# Mutating a nanobody against a SpoIIAA-like protein

The starting design is a 114-residue nanobody that rests its CDR2 and CDR3 loops against a helical face of the target, a SpoIIAA-like protein from Comamonadaceae.

Target sequence (possibly a single domain): MGFQVDINRFVDYMEVVVSGPSDIKSFVDLVHDIEEDSLSWADRKVLVDLRHVAGQLDATEQVFLGELVAQQLPHLEKVASVVPAEQITRNSEAAARTHGMQLRVFVSHDEAVSWLREGAAA

Starting nanobody: QVQLVESGGGLVQAGGSLRLSCAASGSISNTRARGWYRQAPGKQRELVAAISGGGIILYADSVKGRFTLSRDNAKNTVYLQMNSLKPEDTAVYYCNVLGRRDYWGQGTQVTVSS

A model of the two together, with the target as the first chain:
């Protein structure tokens, strides 16, 4: 049983709202689903809202996931994740950066959106 | 168009060892994560071990220290070395290309007798 996923289109980014129990298999499936769906998206900036995901991956799983994102989603410009404040870590972010992906983790949806919009040309 | 073939299962006594192989026929990018799952009768399929394209390896807690996952990209094959086998390791073992729901092998039976 995987995640429940809702996709919302905004003018300059796509939002992926995720709920359900946390496990590495569900996250791997999510990355694959995003890989396939995002080939048709006009925007290459994505916000993944994880605030309704129950539980948390361990540190090794977070590193694995960050590497996977960087390797399977190289066509995306920026990926922002939003997590509950008590769950914030930098493991997936650091792993993705090591492989050339701009992935950042936030506790504030507004800050995540602001980051996705940084550097936007008029 | 990708087929995964598991081999190396069998009957072994507790404390013994087995080496499972998962060969892929067809094209799989070496950036795709590969993994082993197992399913015992009446239980849900569970992750045993996975290896990312970059070589990060995950193990289920129940097998950590006893099982070793490795990958030979030239042969498009992953291996699961299973040491110190216990009766609770008895299951059908499936390999999978992670992220693809339809890329499963047919399974290989591992039976560990006490």
């Amino acid at each position: 049983m995987g995640f429940q996923v809702d996709i919302n289109r905004f003018v300059d980014y796509m939002e992926v709202v995720v709920s359900g129990p946390s496990d590495i298999k569900s996250f791997v499936d999510l990355v694959h689903d995003i890989e396939e769906d995002s080939l048709s998206w006009a925007d290459r900036k994505v916000l993944v809202d994880l605030r309704h995901v129950a539980g948390q991956l361990d540190a090794t799983e977070q590193v694995f996931l960050g590497e996977l994102v960087a390797q399977q989603l190289p066509h995306l410009e920026k990926v922002a994740s939003v997590v509950p404040a008590e769950q914030i870590t930098r493991n997936s972010e650091a792993a993705a950066r090591t492989h050339g992906m701009q992935l950042r983790v936030f506790v504030s949806h507004d800050e995540a959106v602001s980051w996705l919009r940084e550097g936007a040309a008029a | 168009q990708v087929q995964l073939v598991e081999s190396g299962g069998g009957l072994v006594q507790a404390g013994g060892s087995l080496r499972l192989s998962c060969a892929a026929s067809g094209s799989i990018s070496n950036t795709r994560a590969r993994g082993w799952y197992r399913q015992a009768p009446g239980k849900q399929r569970e992750l045993v071990a996975a290896i990312s394209g970059g070589g990060i390896i995950l193990y289920a807690d129940s097998v950590k220290g006893r099982f070793t996952l490795s990958r030979d990209n030239a042969k498009n094959t992953v291996y699961l070395q299973m040491n110190s086998l216990k009766p609770e390791d008895t299951a059908v073992y499936y390999c999978n290309v992670l992220g693809r729901r339809d890329y499963w092998g047919q399974g290989t039976q591992v039976t560990v007798s006490s």

Residues are numbered sequentially along each chain, without an antibody scheme. In the binder's CDR2, A50, S52, I56 and L58 gather around target F64, while S52 and G54 hydrogen-bond to target E67. In CDR3, L98 lies against target V28 and F64, and R100 and R101 pair with target E36 and D33.

Every structure and binding outcome here is a computer prediction, and none is measured. Each step mutates the current lead, which is initially the starting design.

## 1. D102→N

Binder D102, in CDR3, has no lasting contact with the target. What does removing its charge do?

Prediction: Predicted affinity decreases sharply. The variant cannot be placed reliably on the target, and the aspartate's contacts do not explain why.

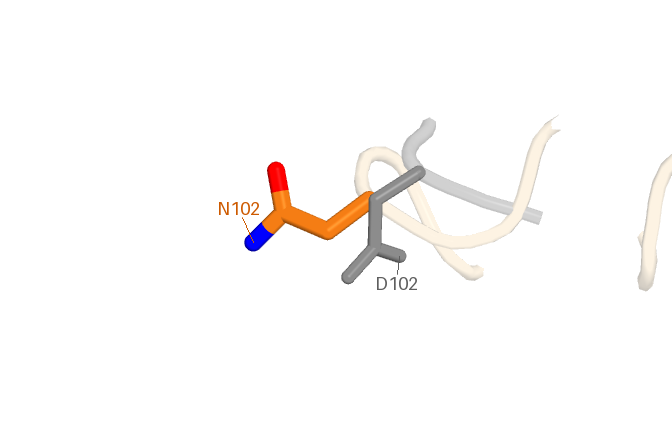
D102→N, with the old side chain gray and the new one orange; target residues, blue in other close-ups, are too distant to appear. In every panel, a dashed line is a polar contact in that particular model; the discussion ignores those that don't recur across predictions.

## 2. A33→L

Binder A33, in CDR1, grazes target F64 and L68. How does a larger hydrophobic side chain fare?

Prediction: The mutation is expected to hurt. No dependable binding mode emerges, perhaps because leucine lacks room.

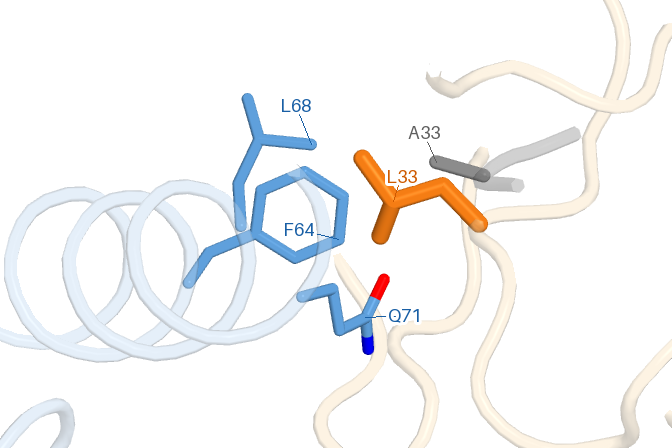
A33→L beside target F64, L68 and Q71.

## 3. S52→R

Binder S52, in CDR2, sits against target F64 and hydrogen-bonds to E67. What happens with arginine?

Prediction: This is expected to be a much weaker binder. Its placement is uncertain, suggesting that arginine's bulk outweighs any attraction to the glutamate.

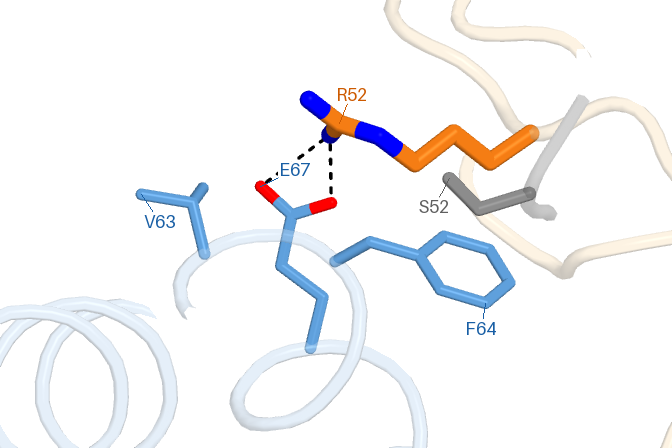
S52→R with target V63, F64 and E67.

## 4. G99→L

Binder G99, in CDR3, only brushes target V28, D29 and H32. Does leucine change the picture?

Prediction: Leucine is predicted to be tolerated, but the lead stays. It meets target V31, H32, L68 and Q72, and its backbone hydrogen-bonds to H32, yet this extra contact brings no clear gain.

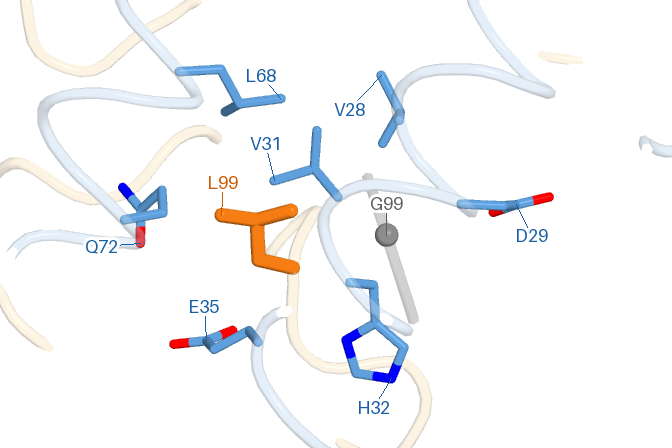
G99→L among target V28, V31, H32, L68 and Q72.

## 5. S52→F

Binder S52 touches target F64 while bonding to E67. What if an aromatic ring takes its place?

Prediction: The variant ranks far lower and finds no convincing placement. Taken with arginine, this suggests a tight site suited to a small hydrogen-bond donor.

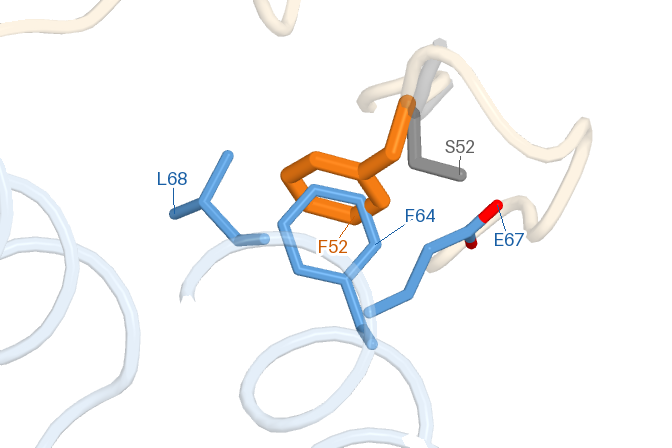
S52→F laid onto the earlier design's pose, with target F64, E67 and L68.

## 6. G99→E

Binder G99 lightly contacts target V28, D29 and H32. How is an acidic side chain received?

Prediction: Predicted affinity is about unchanged, and glycine stays. The glutamate lies against target Q71 and Q72, polar neighbours that may accommodate its charge.

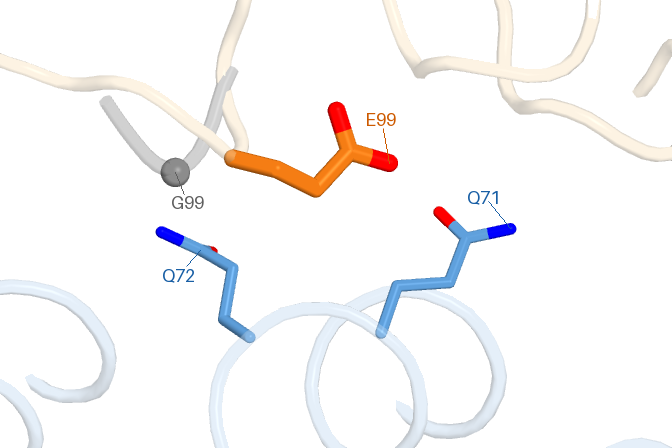
G99→E near target Q71 and Q72, with the old binder laid onto the new pose.

## 7. R100→S

Binder R100, in CDR3, forms a salt bridge with target E36. What follows from shortening it to serine?

Prediction: The variant ranks about level with the current lead, which is retained. Serine makes no persistent contact, so the bridge appears dispensable.

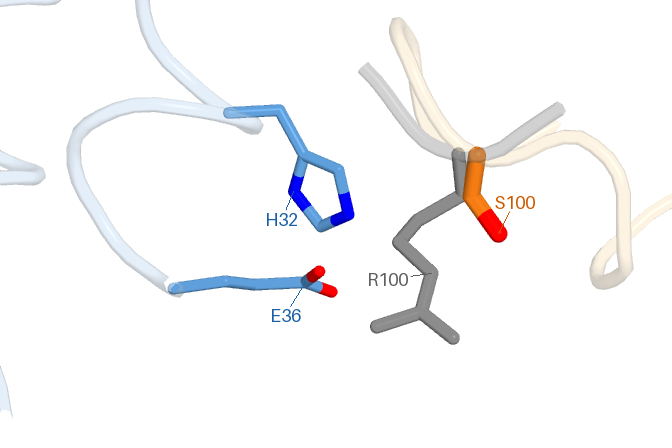
R100→S with target H32 and E36.

## 8. R100→I

What if binder R100, the partner of target E36, becomes hydrophobic isoleucine?

Prediction: This too is predicted to be tolerated, without displacing the lead. Isoleucine does not steadily engage the target, again implying that the bridge adds little.

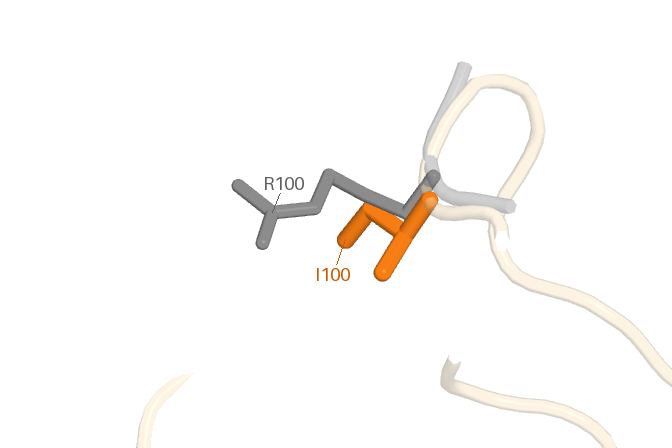
R100→I, with the old binder laid onto the new pose and no target residue in range.

## 9. G54→S

Binder G54, in CDR2, hydrogen-bonds to target E67 through its backbone. What does adding a hydroxyl side chain do?

Prediction: Predicted affinity increases, and this becomes the current lead. S54 keeps the backbone bond and adds a side-chain bond to target E67, which the backbone of binder G53 now also engages. Fuller bonding of that carboxylate probably helps, as may a new salt bridge from binder R101 to target E36.

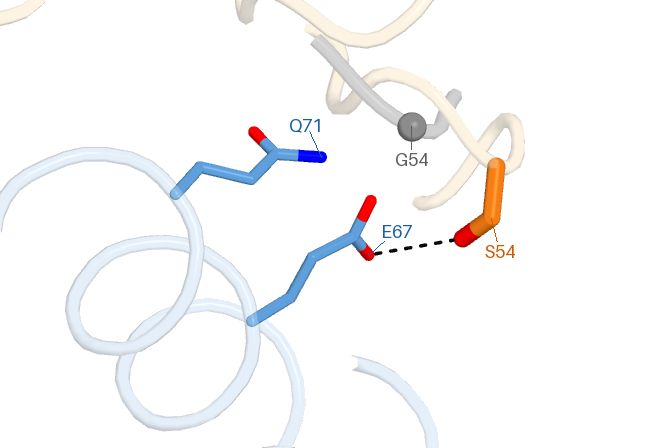
G54→S beside target E67 and Q71.

## 10. I57→R

Binder I57, in CDR2, just reaches target T60. How does arginine compare?

Prediction: The mutation is predicted to be highly advantageous and joins S54 in the lead. R57 itself has no stable target contact. Elsewhere, binder R100 meets target H32, and binder R101 gains packing and a salt bridge with target D29, while hydrogen bonds to target Q72 and H32 disappear. Positive charge may suit this acidic face, but the contacts give no direct explanation.

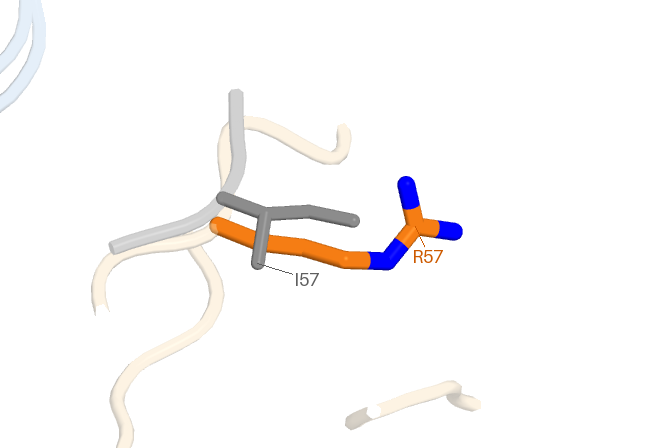
I57→R, with no target residue near enough to draw.

## 11. A33→L

In the current lead, binder A33 skims target F64, L68 and Q72. How does leucine fare in this setting?

Prediction: It is predicted to be very damaging. The variant again lacks a reliable placement, consistent with limited space here.

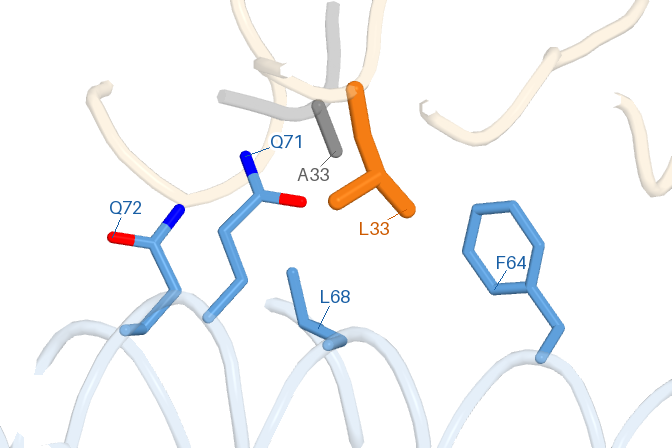
A33→L with target F64, L68, Q71 and Q72.

## 12. T31→M

Binder T31, in CDR1, rests against target Q71. What is the effect of a longer, less polar methionine?

Prediction: Predicted affinity decreases steeply. M31 hardly reaches target Q71, and binder R100 loses its packing with target H32. These losses may contribute, although the backbone of binder G99 gains a bond to that histidine.

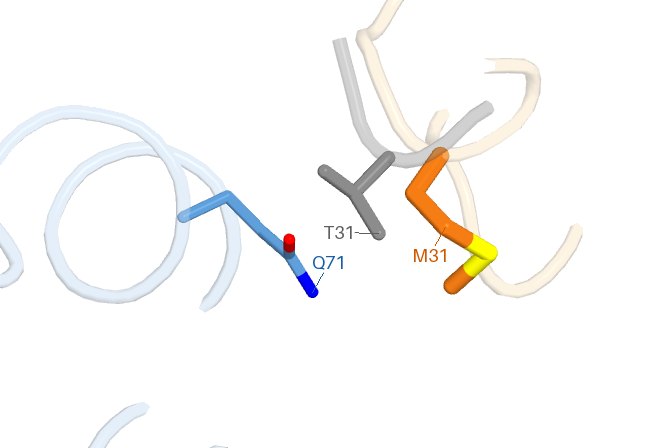
T31→M next to target Q71.

## 13. L98→A

Binder L98, in CDR3, nestles against target V28 and F64. What happens when it is trimmed to alanine?

Prediction: A far weaker binder is expected. Alanine only grazes target V28, D29 and H32, and the nanobody shifts, rearranging its CDR1 and framework contacts. Leucine probably serves as a hydrophobic anchor.

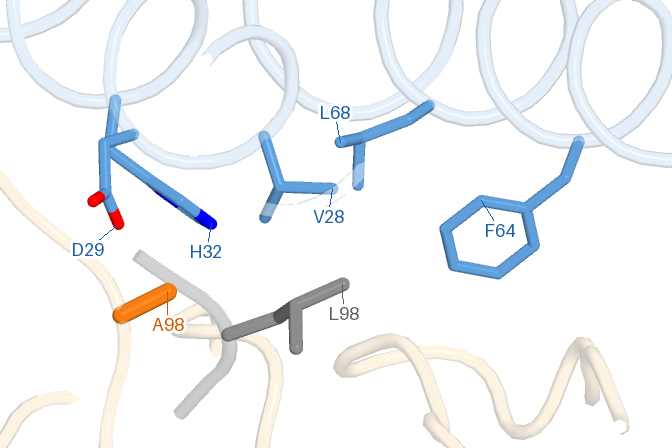
L98→A with target V28, D29, H32, F64 and L68.

## 14. G99→S

Binder G99 still makes only glancing contact with target V28, D29 and H32. What does serine do here?

Prediction: The design ranks much lower. Serine leans on target H32, while binder T31 loses its packing with target Q71. These modest changes do not explain the drop, especially as larger residues are tolerated in the starting design.

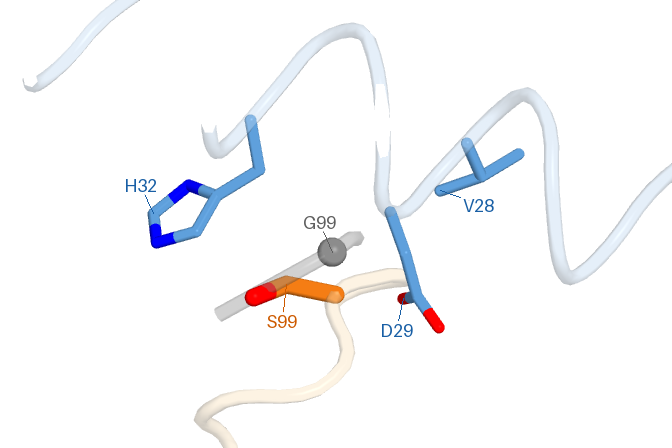
G99→S beside target V28, D29 and H32.

## 15. G99→P

What if flexible binder G99, loosely touching target V28, D29 and H32, becomes rigid proline?

Prediction: Proline is expected to help and is carried forward. Its ring fits against target V28, V31, H32, L68 and Q72. Binder R101 and D102 replace R100 against target H32, and framework Y37 meets target K25, while some CDR1 contacts fade. Since leucine reaches a similar patch without benefit in the starting design, backbone restraint may be what matters.

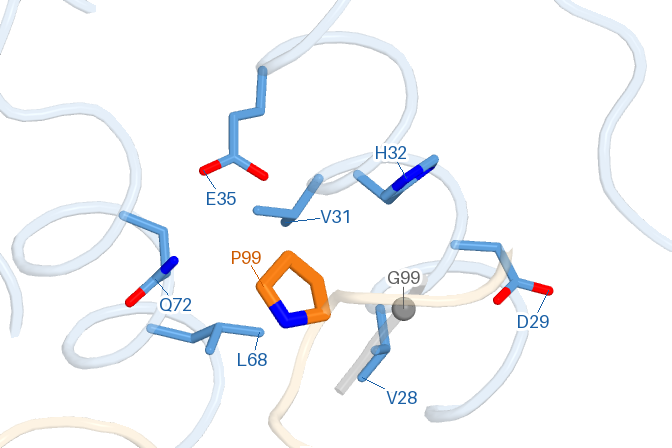
G99→P among target V28, V31, H32, L68 and Q72.

## 16. T31→R

Binder T31 now only brushes target Q71. Does arginine make a difference?

Prediction: Predicted affinity holds roughly steady, and threonine stays. Arginine lies along target Q71 and hydrogen-bonds to it. Its polar tip may suit this spot better than methionine does, though the two are tried in different leads.

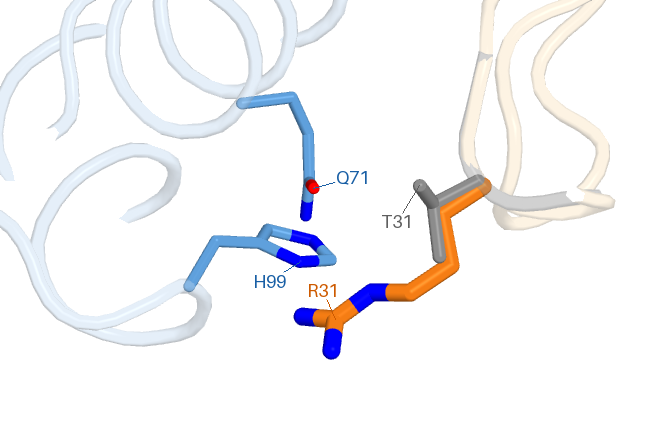
T31→R with target Q71 and H99.

## 17. R101→G

Binder R101, in CDR3, lies across target D29 and H32 and forms a salt bridge with D33. What does removing its side chain do?

Prediction: The variant ranks lower. Glycine holds no steady contact, binder P99 loses its packing with target V28, and binder D102 with target H32. The arginine likely both complements the acidic helix and positions the loop.

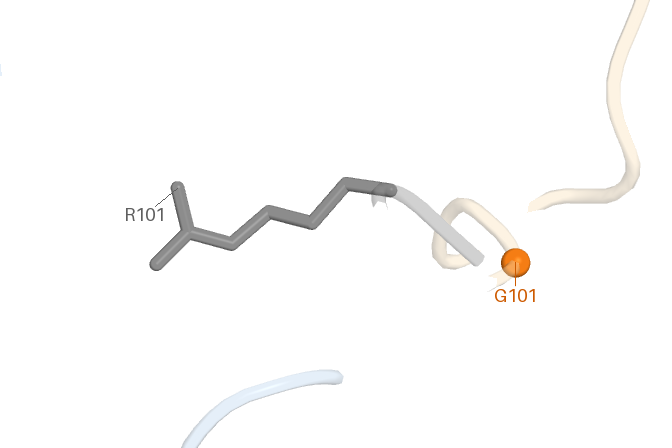
R101→G, with the old binder laid onto the new pose and no target residue within reach.

## The final design and what the target wants

The best design comes from step 15 and carries G54→S, I57→R and G99→P. It is expected to be a much stronger binder than the start, and its interface is modelled with confidence.

Final nanobody: QVQLVESGGGLVQAGGSLRLSCAASGSISNTRARGWYRQAPGKQRELVAAISGSGIRLYADSVKGRFTLSRDNAKNTVYLQMNSLKPEDTAVYYCNVLPRRDYWGQGTQVTVSS

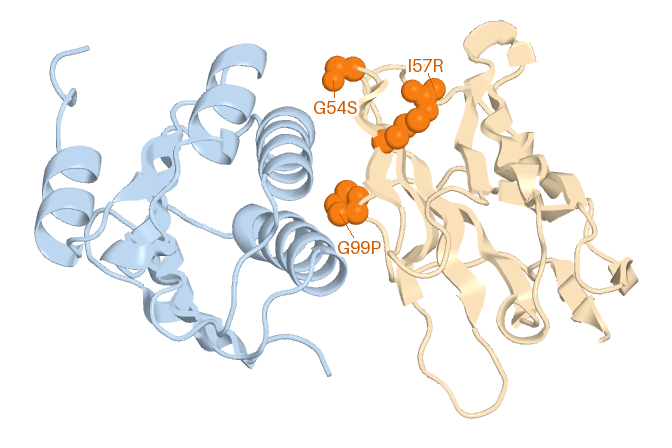
The final complex, with the target pale blue, the binder pale orange, and the side chains from G54→S, I57→R and G99→P as orange spheres.

The predictions favor hydrophobic cover for target F64, supplied by binder A50, I56, L58 and L98, and small hydrogen-bond donors around target E67, supplied by binder S52, S54 and the G53 backbone. They also favor proline at binder position 99, between the target helices, and arginine at 101, facing target D29 and D33. Binder R57 and D102 are preferred for reasons their contacts leave unclear, while position 100 is permissive in the starting design.

In the binder, the predictions argue against bulk at 33 or 52, methionine at 31, serine at 99, asparagine at 102, and cutting back L98 or R101.